Designing a nanobody against PhoB

The target is the phosphate regulon transcriptional regulatory protein PhoB from Roseobacteraceae, possibly a single domain of it.

Target sequence: MYRILHVEDDDDIREICRISFDFAGLTDVVQCHDAFSALEVCDDHEPDLLLLDQMMPGMNGMELLAELRKKPAYQDVPAVFFSALSQESERDEMMRSGAIDIISKPFDPMTLGEKIWKFFET

Starting nanobody, numbered sequentially along the chain: QVQLQESGGGLVQAGGSLRLSCAASGNIRGLRLVGWYRQAPGKEREFVAAITRSGGTEYADSVKGRFTISRDNAKNTVYLQMNSLKPEDTAVYYCASLSREYWGQGTQVTVSS

Structure prediction before any mutation:
Amino acid sequence: MYRILHVEDDDDIREICRISFDFAGLTDVVQCHDAFSALEVCDDHEPDLLLLDQMMPGMNGMELLAELRKKPAYQDVPAVFFSALSQESERDEMMRSGAIDIISKPFDPMTLGEKIWKFFET
Amino acid sequence: QVQLQESGGGLVQAGGSLRLSCAASGNIRGLRLVGWYRQAPGKEREFVAAITRSGGTEYADSVKGRFTISRDNAKNTVYLQMNSLKPEDTAVYYCASLSREYWGQGTQVTVSS
Repeated sequence: MYRILHVEDDDDIREICRISFDFAGLTDVVQCHDAFSALEVCDDHEPDLLLLDQMMPGMNGMELLAELRKKPAYQDVPAVFFSALSQESERDEMMRSGAIDIISKPFDPMTLGEKIWKFFET
Repeated sequence: QVQLQESGGGLVQAGGSLRLSCAASGNIRGLRLVGWYRQAPGKEREFVAAITRSGGTEYADSVKGRFTISRDNAKNTVYLQMNSLKPEDTAVYYCASLSREYWGQGTQVTVSS
């Protein structure tokens, strides 16, 4: 069973994603409502994939990834950002931070699970 | 088992309103996520809006502030209220749930200038 750490501050988006994950059989998902709560639980969780919203109050997704990367268990965990940011320079910055992909917001919730599974198939 | 059927489309002048209905045969409370999609001639199908069983919503940027998705579990129906319609909203509108693998025939919305 693949393990996912999902960090998303919008309650509706977080619920939509949870439903999409459940439908796709991605059932070992820890969801956090901000970066600080993710840092509180990360030592007790060994995820196979990080799904991080970029635009969060307090600590954004790239900052959270940098903090997680300080931990040995997280050095090689693939990361994907959710982002409404559409400018090429902003996408380039997220990719340079170590993400393997970016999912644009708004996203199609009916196909989200298939997209996530593809990150595990390679 | 739930089947979904779209209705409520039609011809409307720009600036007008329509309400689409997505009627379920069966228990809509088992549908955790229902969405509206649209496809204009010669274009790819695009996401419009989604609603969860608890009432959480998500909208495409092109329709935010103009369209409202809602559900009425007593009537087994999901609605899409479309206000301030524009000619670019012209499309066939489909409803779907995570339990459906294909799109039905949909309902045509035509917005004249």

Every structure and effect we discuss is an unverified prediction from a model, not a measurement.

We begin with p.Arg32Lys/p.Leu33Phe/p.Gly35Leu/p.Tyr59Thr, which is computed to be strongly unfavorable. In the starting binder's CDR1, Arg32 forms a salt bridge with target Asp22 and lies against Ile19, while Leu33 meets target Ile16 and Pro109. Lysine keeps the charge, but the larger residues at 33 and 35 may crowd the interface. The model cannot place this variant reliably, so the start remains our working design.

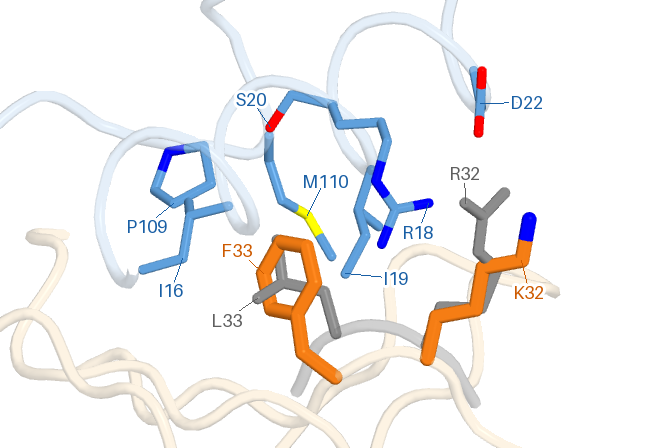
Binder edits p.Leu33Phe/p.Arg32Lys near target Ile16, Ile19, Asp22 and Pro109, with old side chains gray, new ones orange and target residues blue. Only one of the repeated predictions is pictured each time, with dashes for its possible hydrogen bonds; a bond that most other predictions lack is treated as absent in the text.

Next, p.Arg32Ile/p.Leu33Pro/p.Tyr59Phe is computed to be highly unfavorable. Isoleucine cannot pair with target Asp22, and proline constrains the CDR1 backbone. Either could explain why no dependable complex emerges.

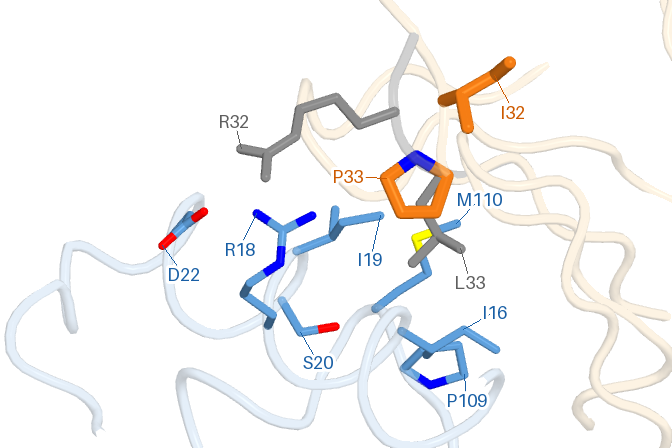
Binder edits p.Leu33Pro/p.Arg32Ile near target Ile16, Ile19, Asp22 and Pro109.

The single edit p.Glu58Phe is computed to be favorable. The glutamate in CDR2 only grazes target Ile13, Ile16 and Pro106, whereas phenylalanine settles against them and reaches Phe107 and Pro109 too. This patch is nonpolar, so the gain probably comes from exchanging a charge for a ring that can be buried there. Phe58 enters the working design.

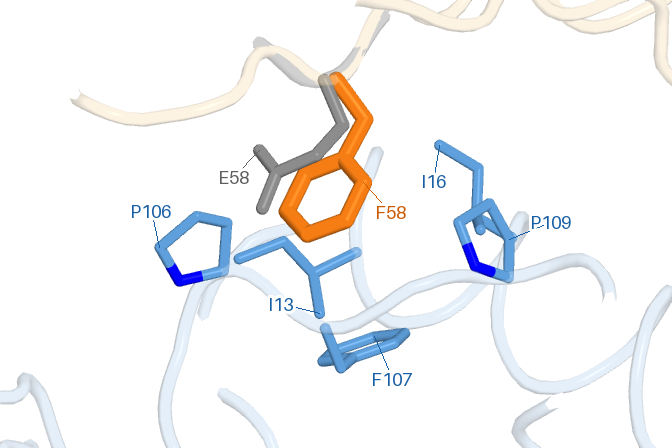
Binder edit p.Glu58Phe among target Ile13, Ile16, Pro106, Phe107 and Pro109.

For p.Arg32Tyr/p.Leu33Val/p.Ser54Ala/p.Ser97Ile, the result is computed to be strongly unfavorable. The binder gives up both the salt bridge to target Asp22 and the hydroxyl that hydrogen-bonds to target Glu15. Those losses are plausible causes, though the new binding geometry is too uncertain to tell.

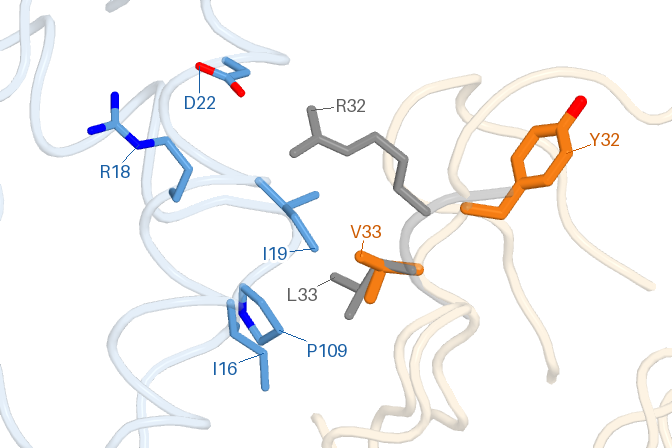
Binder edits p.Leu33Val/p.Arg32Tyr beside target Ile19, Asp22 and Pro109.

The combination p.Ile28Thr/p.Phe58Leu/p.Ser99Asn is computed to be very unfavorable. Binder Ile28 has no lasting target contact, Ser99 only brushes target Phe23, and leucine keeps position 58 hydrophobic, though smaller. With no reliable placement to inspect, we cannot single out a cause.

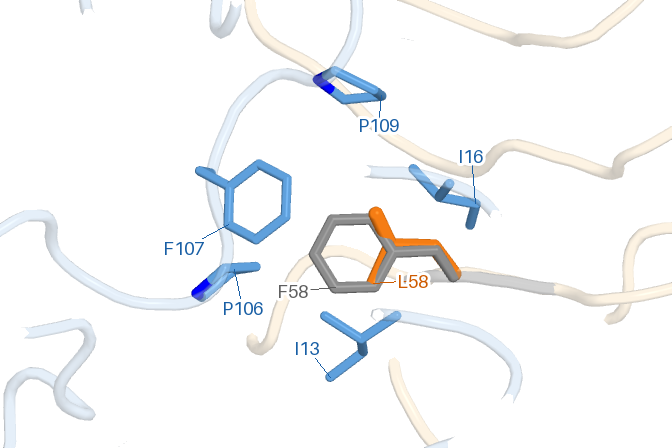
Binder edit p.Phe58Leu with target Ile13, Ile16, Pro106, Phe107 and Pro109.

Taken alone, p.Ser99Asn is computed to be unfavorable. This CDR3 residue now rests against target Phe23 and Glu114 and makes a backbone-to-backbone hydrogen bond with Met110, which binder Leu33 also reaches. However, binder Thr57 loses its backbone bond to target Asp12, and binder Leu98 leaves target Ile19. In this setting, the local gains seem to cost more elsewhere, and we keep serine.

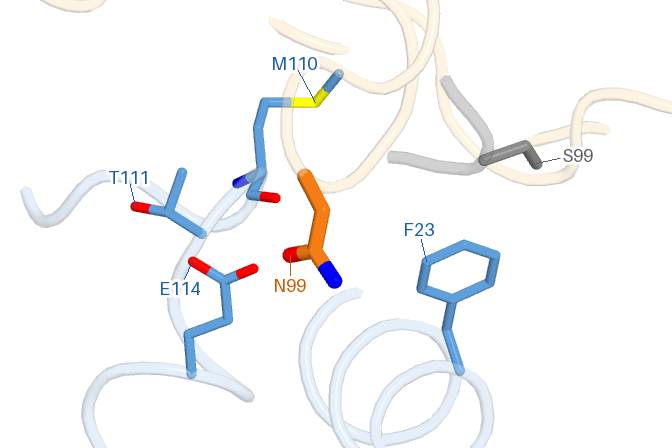
Binder edit p.Ser99Asn near target Phe23, Met110 and Glu114.

Now take p.Leu33Trp/p.Thr57Lys/p.Ala96Leu/p.Ser99Val, computed to be strongly unfavorable. Binder Leu33 already sits against target Pro109, with Ala96 close to target Met110. Enlarging both may overfill that space, although the model offers no trustworthy complex in which to check.

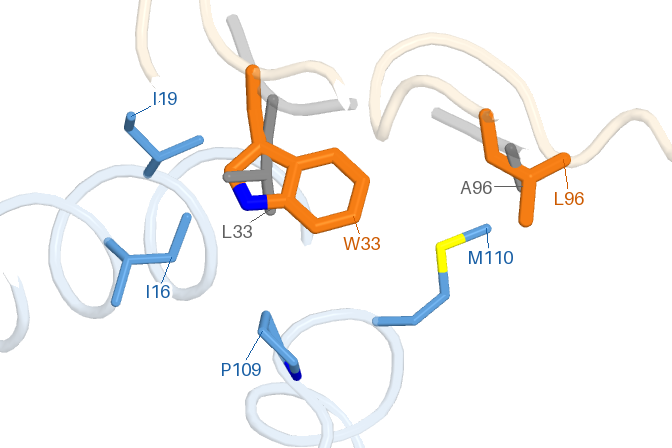
Binder edits p.Leu33Trp/p.Ala96Leu facing target Ile16, Ile19, Pro109 and Met110.

The design p.Ser54Asp/p.Ser97Val/p.Leu98Thr/p.Ser99Leu is computed to be heavily unfavorable. Aspartate puts a negative charge where binder Ser54 bonds to target Glu15, which could cause repulsion. The CDR3 edits also remove the leucine that covers target Ile19, Phe23 and Met110. The binder's position becomes uncertain, leaving these effects unresolved.

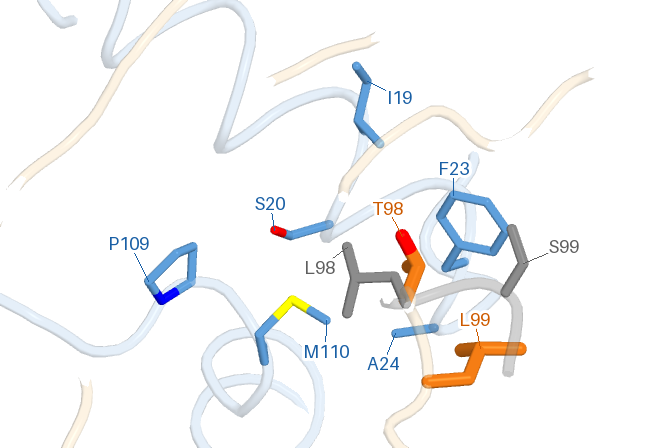
Binder edits p.Leu98Thr/p.Ser99Leu near target Ile19, Phe23 and Met110.

With p.Arg32Gly/p.Leu33Val/p.Gly56Phe/p.Leu98Tyr, the change is computed to be strongly unfavorable, and no credible docking results. Glycine removes the charged partner of target Asp22, while a bulky ring replaces binder Gly56 next to target Asp12 and Glu15. With all three binding loops altered, blame is hard to assign.

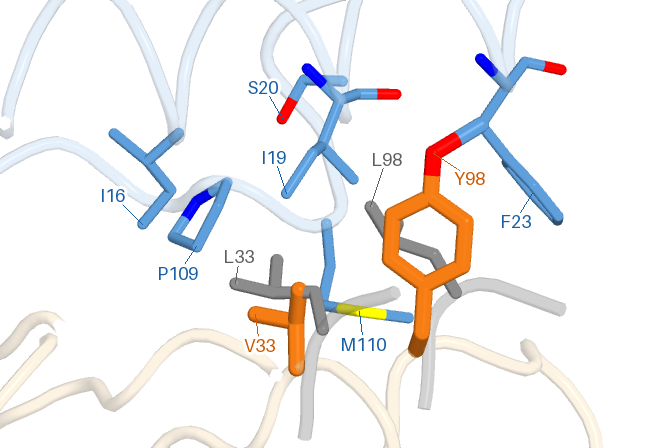
Binder edits p.Leu98Tyr/p.Leu33Val near target Ile19, Phe23, Pro109 and Met110.

Then comes p.Ser54Asn/p.Gly56Pro/p.Leu98Tyr, computed to be very unfavorable. Proline may distort the CDR2 turn facing target Asp12 and Glu15, and asparagine may not reproduce serine's bond to Glu15. Tyrosine adds bulk near target Phe23, but the complex is too poorly defined to judge its fit.

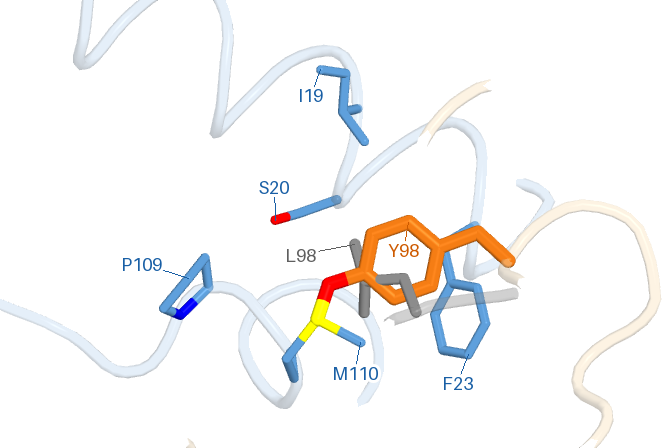
Binder edit p.Leu98Tyr with target Ile19, Ser20, Phe23 and Met110.

The set p.Arg32Leu/p.Arg53Pro/p.Gly56Thr/p.Phe58Asn is computed to be strongly unfavorable. It removes the salt bridge to target Asp22 and offers a polar amide to the nonpolar patch around target Ile16 and Phe107. Both are likely liabilities, though the model settles on no clear arrangement.

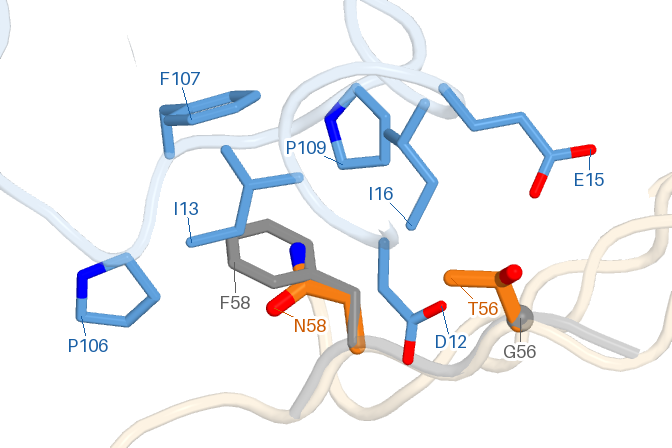
Binder edits p.Phe58Asn/p.Gly56Thr near target Asp12, Glu15, Ile16 and Phe107.

We turn to p.Gly56Ala/p.Thr57Ile/p.Ser97Gly/p.Leu98Thr, which is computed to be favorable. Alanine's methyl group rests on target Asp12 and Glu15, which glycine scarcely reached. Binder Ile57 keeps the bond to Asp12, since that bond uses the backbone. In CDR3, Gly97 stays at the margin of target Met110, and Thr98 retains Phe23 but loses its packing on Ile19 and Met110. Binder Leu33 picks up Met110, perhaps compensating. No edit can take individual credit, and all four join the working design.

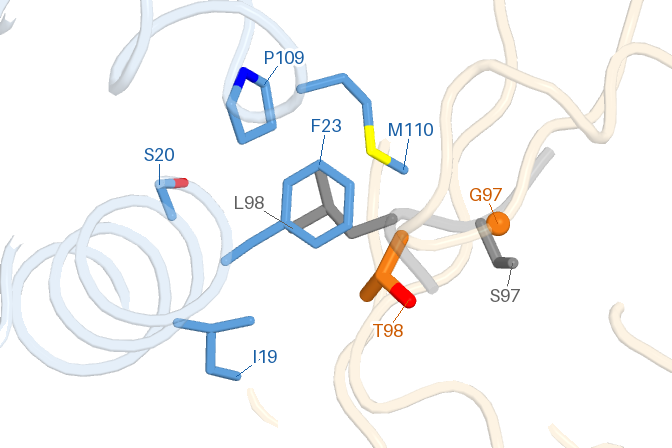
Binder edits p.Leu98Thr/p.Ser97Gly near target Ile19, Phe23 and Met110.

On that background, p.Phe58Glu/p.Gly97Ser/p.Thr98Ile is computed to be highly unfavorable, with no convincing bound position. Glutamate returns a charge to the nonpolar patch around target Ile16 and Pro109. Because the opposite edit helped alone, this is the leading suspect, though the CDR3 edits may contribute.

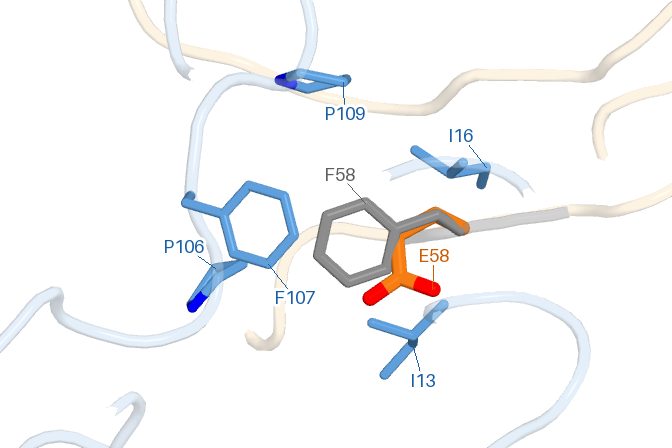
Binder edit p.Phe58Glu among target Ile13, Ile16, Pro106, Phe107 and Pro109.

The design p.Ile57Thr/p.Phe58Leu/p.Arg100Leu is computed to be favorable. Restored Thr57 keeps the backbone bond to target Asp12. Binder Leu58 lets go of target Ile13 but still covers Ile16, Pro106, Phe107 and Pro109. At binder position 100, a salt bridge with target Glu114 gives way to hydrophobic contact with Met110. So position 58 need not be aromatic, and the earlier setback with leucine there probably depended on its surroundings. We carry all three edits forward.

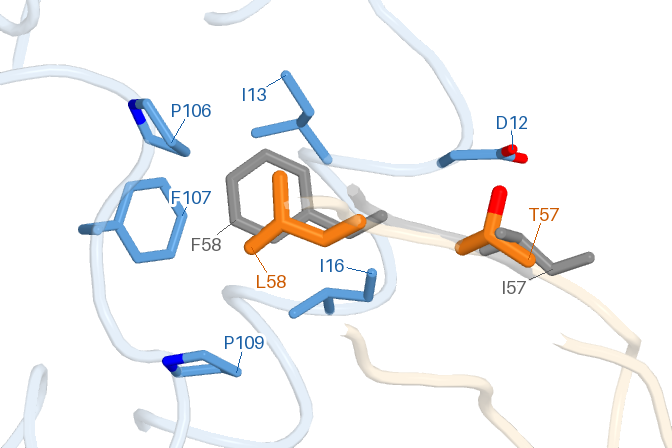
Binder edits p.Phe58Leu/p.Ile57Thr with target Asp12, Ile13, Ile16, Phe107 and Pro109.

Next is p.Arg32Val/p.Thr98Tyr/p.Leu100Val, computed to be unfavorable. Binder Thr98 is by now only loosely in contact, while tyrosine lies across target Ile19, Ser20, Phe23 and Met110, hydrogen-bonding to Ser20 and the Pro109 backbone. But binder Val32, though touching target Ile19 and Phe23, cannot bridge to Asp22, and Val100 falls away from Met110. These losses may outweigh the tyrosine's contacts, and the working design stands.

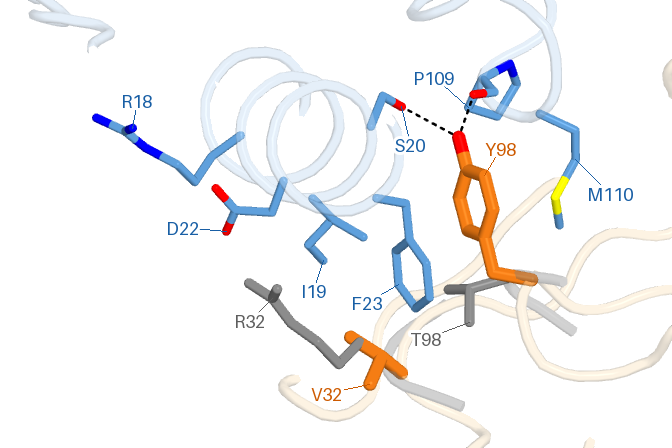
Binder edits p.Thr98Tyr/p.Arg32Val near target Ile19, Ser20, Asp22, Phe23 and Pro109.

The edit p.Ala96Ser is computed to be essentially neutral. Either small side chain just skims target Met110, so the hydroxyl appears to add nothing. We keep alanine.

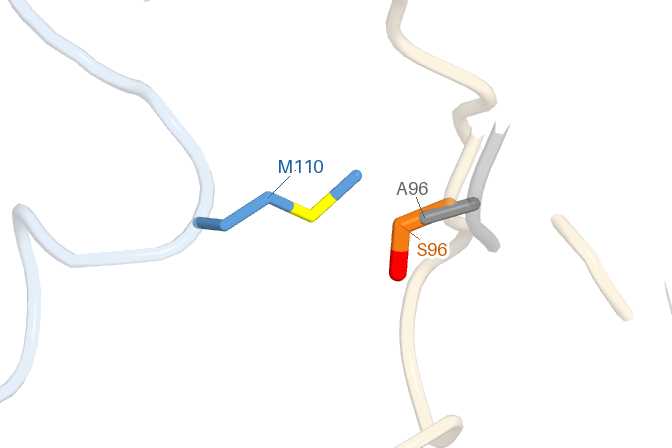
Binder edit p.Ala96Ser beside target Met110.

For p.Val34Met/p.Thr98Ile/p.Ser99Asn, the effect is computed to be favorable. Binder Ile98 presses against target Pro109 and Met110, and Asn99 extends serine's contact with Phe23 to Ile19. Binder Glu101 now meets target Phe23 and Met110, and framework Trp103 also reaches Met110, although Leu33 loses it. Met34 makes no persistent target contact. The gain may reflect CDR3 settling more broadly onto this hydrophobic surface. Asn99 was unfavorable alone in an earlier background, so context evidently matters. The working design takes all three.

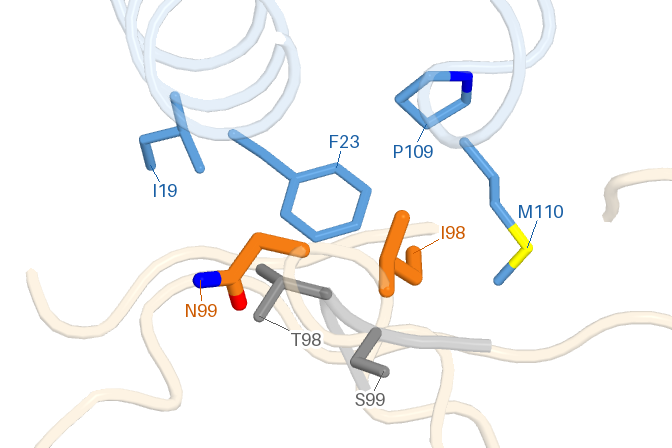
Binder edits p.Thr98Ile/p.Ser99Asn against target Ile19, Phe23, Pro109 and Met110.

The combination p.Arg32Val/p.Asn99Leu/p.Leu100Trp is computed to be strongly unfavorable. Binder Leu99 contacts target Ile19, Ser20 and Phe23, and Trp100 leans on Phe23, but binder Glu101 loses that ring. Val32 keeps target Ile19 without the salt bridge to Asp22. Added hydrophobic bulk apparently fails to repay those losses.

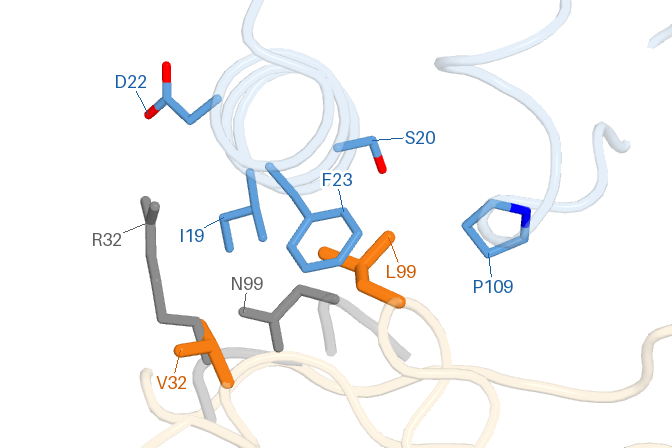
Binder edits p.Asn99Leu/p.Arg32Val near target Ile19, Ser20, Asp22 and Phe23.

The design p.Ala50His/p.Leu58Val/p.Ile98Val is computed to be very unfavorable. Histidine adds bulk close to target Pro109, while the valines shorten side chains that reach Ile16, Phe107, Pro109 and Met110. Crowding and weaker packing are both possible, but the predicted complex is too unreliable to distinguish them.

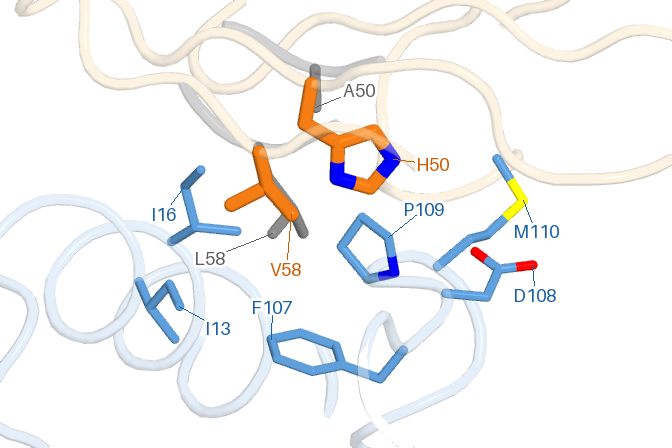
Binder edits p.Leu58Val/p.Ala50His near target Ile16, Phe107, Pro109 and Met110.

The best design overall is therefore the working design, which carries p.Val34Met/p.Gly56Ala/p.Glu58Leu/p.Ser97Gly/p.Leu98Ile/p.Ser99Asn/p.Arg100Leu relative to the start. It is computed to be far more favorable than that start, and its interface is modelled with confidence.

Its sequence is: QVQLQESGGGLVQAGGSLRLSCAASGNIRGLRLMGWYRQAPGKEREFVAAITRSGATLYADSVKGRFTISRDNAKNTVYLQMNSLKPEDTAVYYCAGINLEYWGQGTQVTVSS

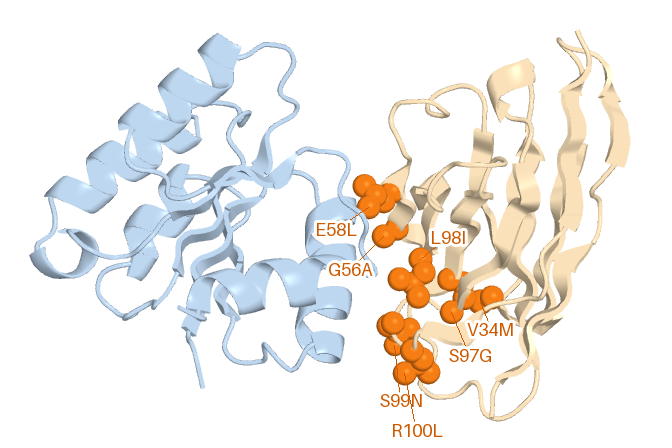
The whole final complex, with the target pale blue, the binder pale orange and side chains that differ from the start as orange spheres.

What does this target want? The predictions favor a binder that covers the hydrophobic surface formed by target Ile16, Ile19, Phe23, Phe107, Pro109 and Met110. The clearest lesson is a sizeable nonpolar side chain at binder position 58, either phenylalanine or, in a suitable background, leucine. Binder Leu33 and Ile98 add aliphatic packing, with Asn99, Glu101 and Trp103 extending the cover. From the framework, Phe47 meets target Asp108 and Pro109, and Asp61 meets Pro106, though neither was varied.

The predictions also favor keeping partners for the target's acidic residues: binder Arg32 for Asp22, the Thr52 and Ser54 hydroxyls for Glu15, Tyr37 for Asp108, and the backbone at 57 for Asp12, with a small alanine at 56. They argue against polar or charged residues at binder position 58, bulk or proline at 56, and replacing Arg32, Leu33 or Ser54. Most of those warnings rest on combined edits, so they remain inferences. Extra contacts around target Phe23 are not favored when they come at the expense of these polar anchors.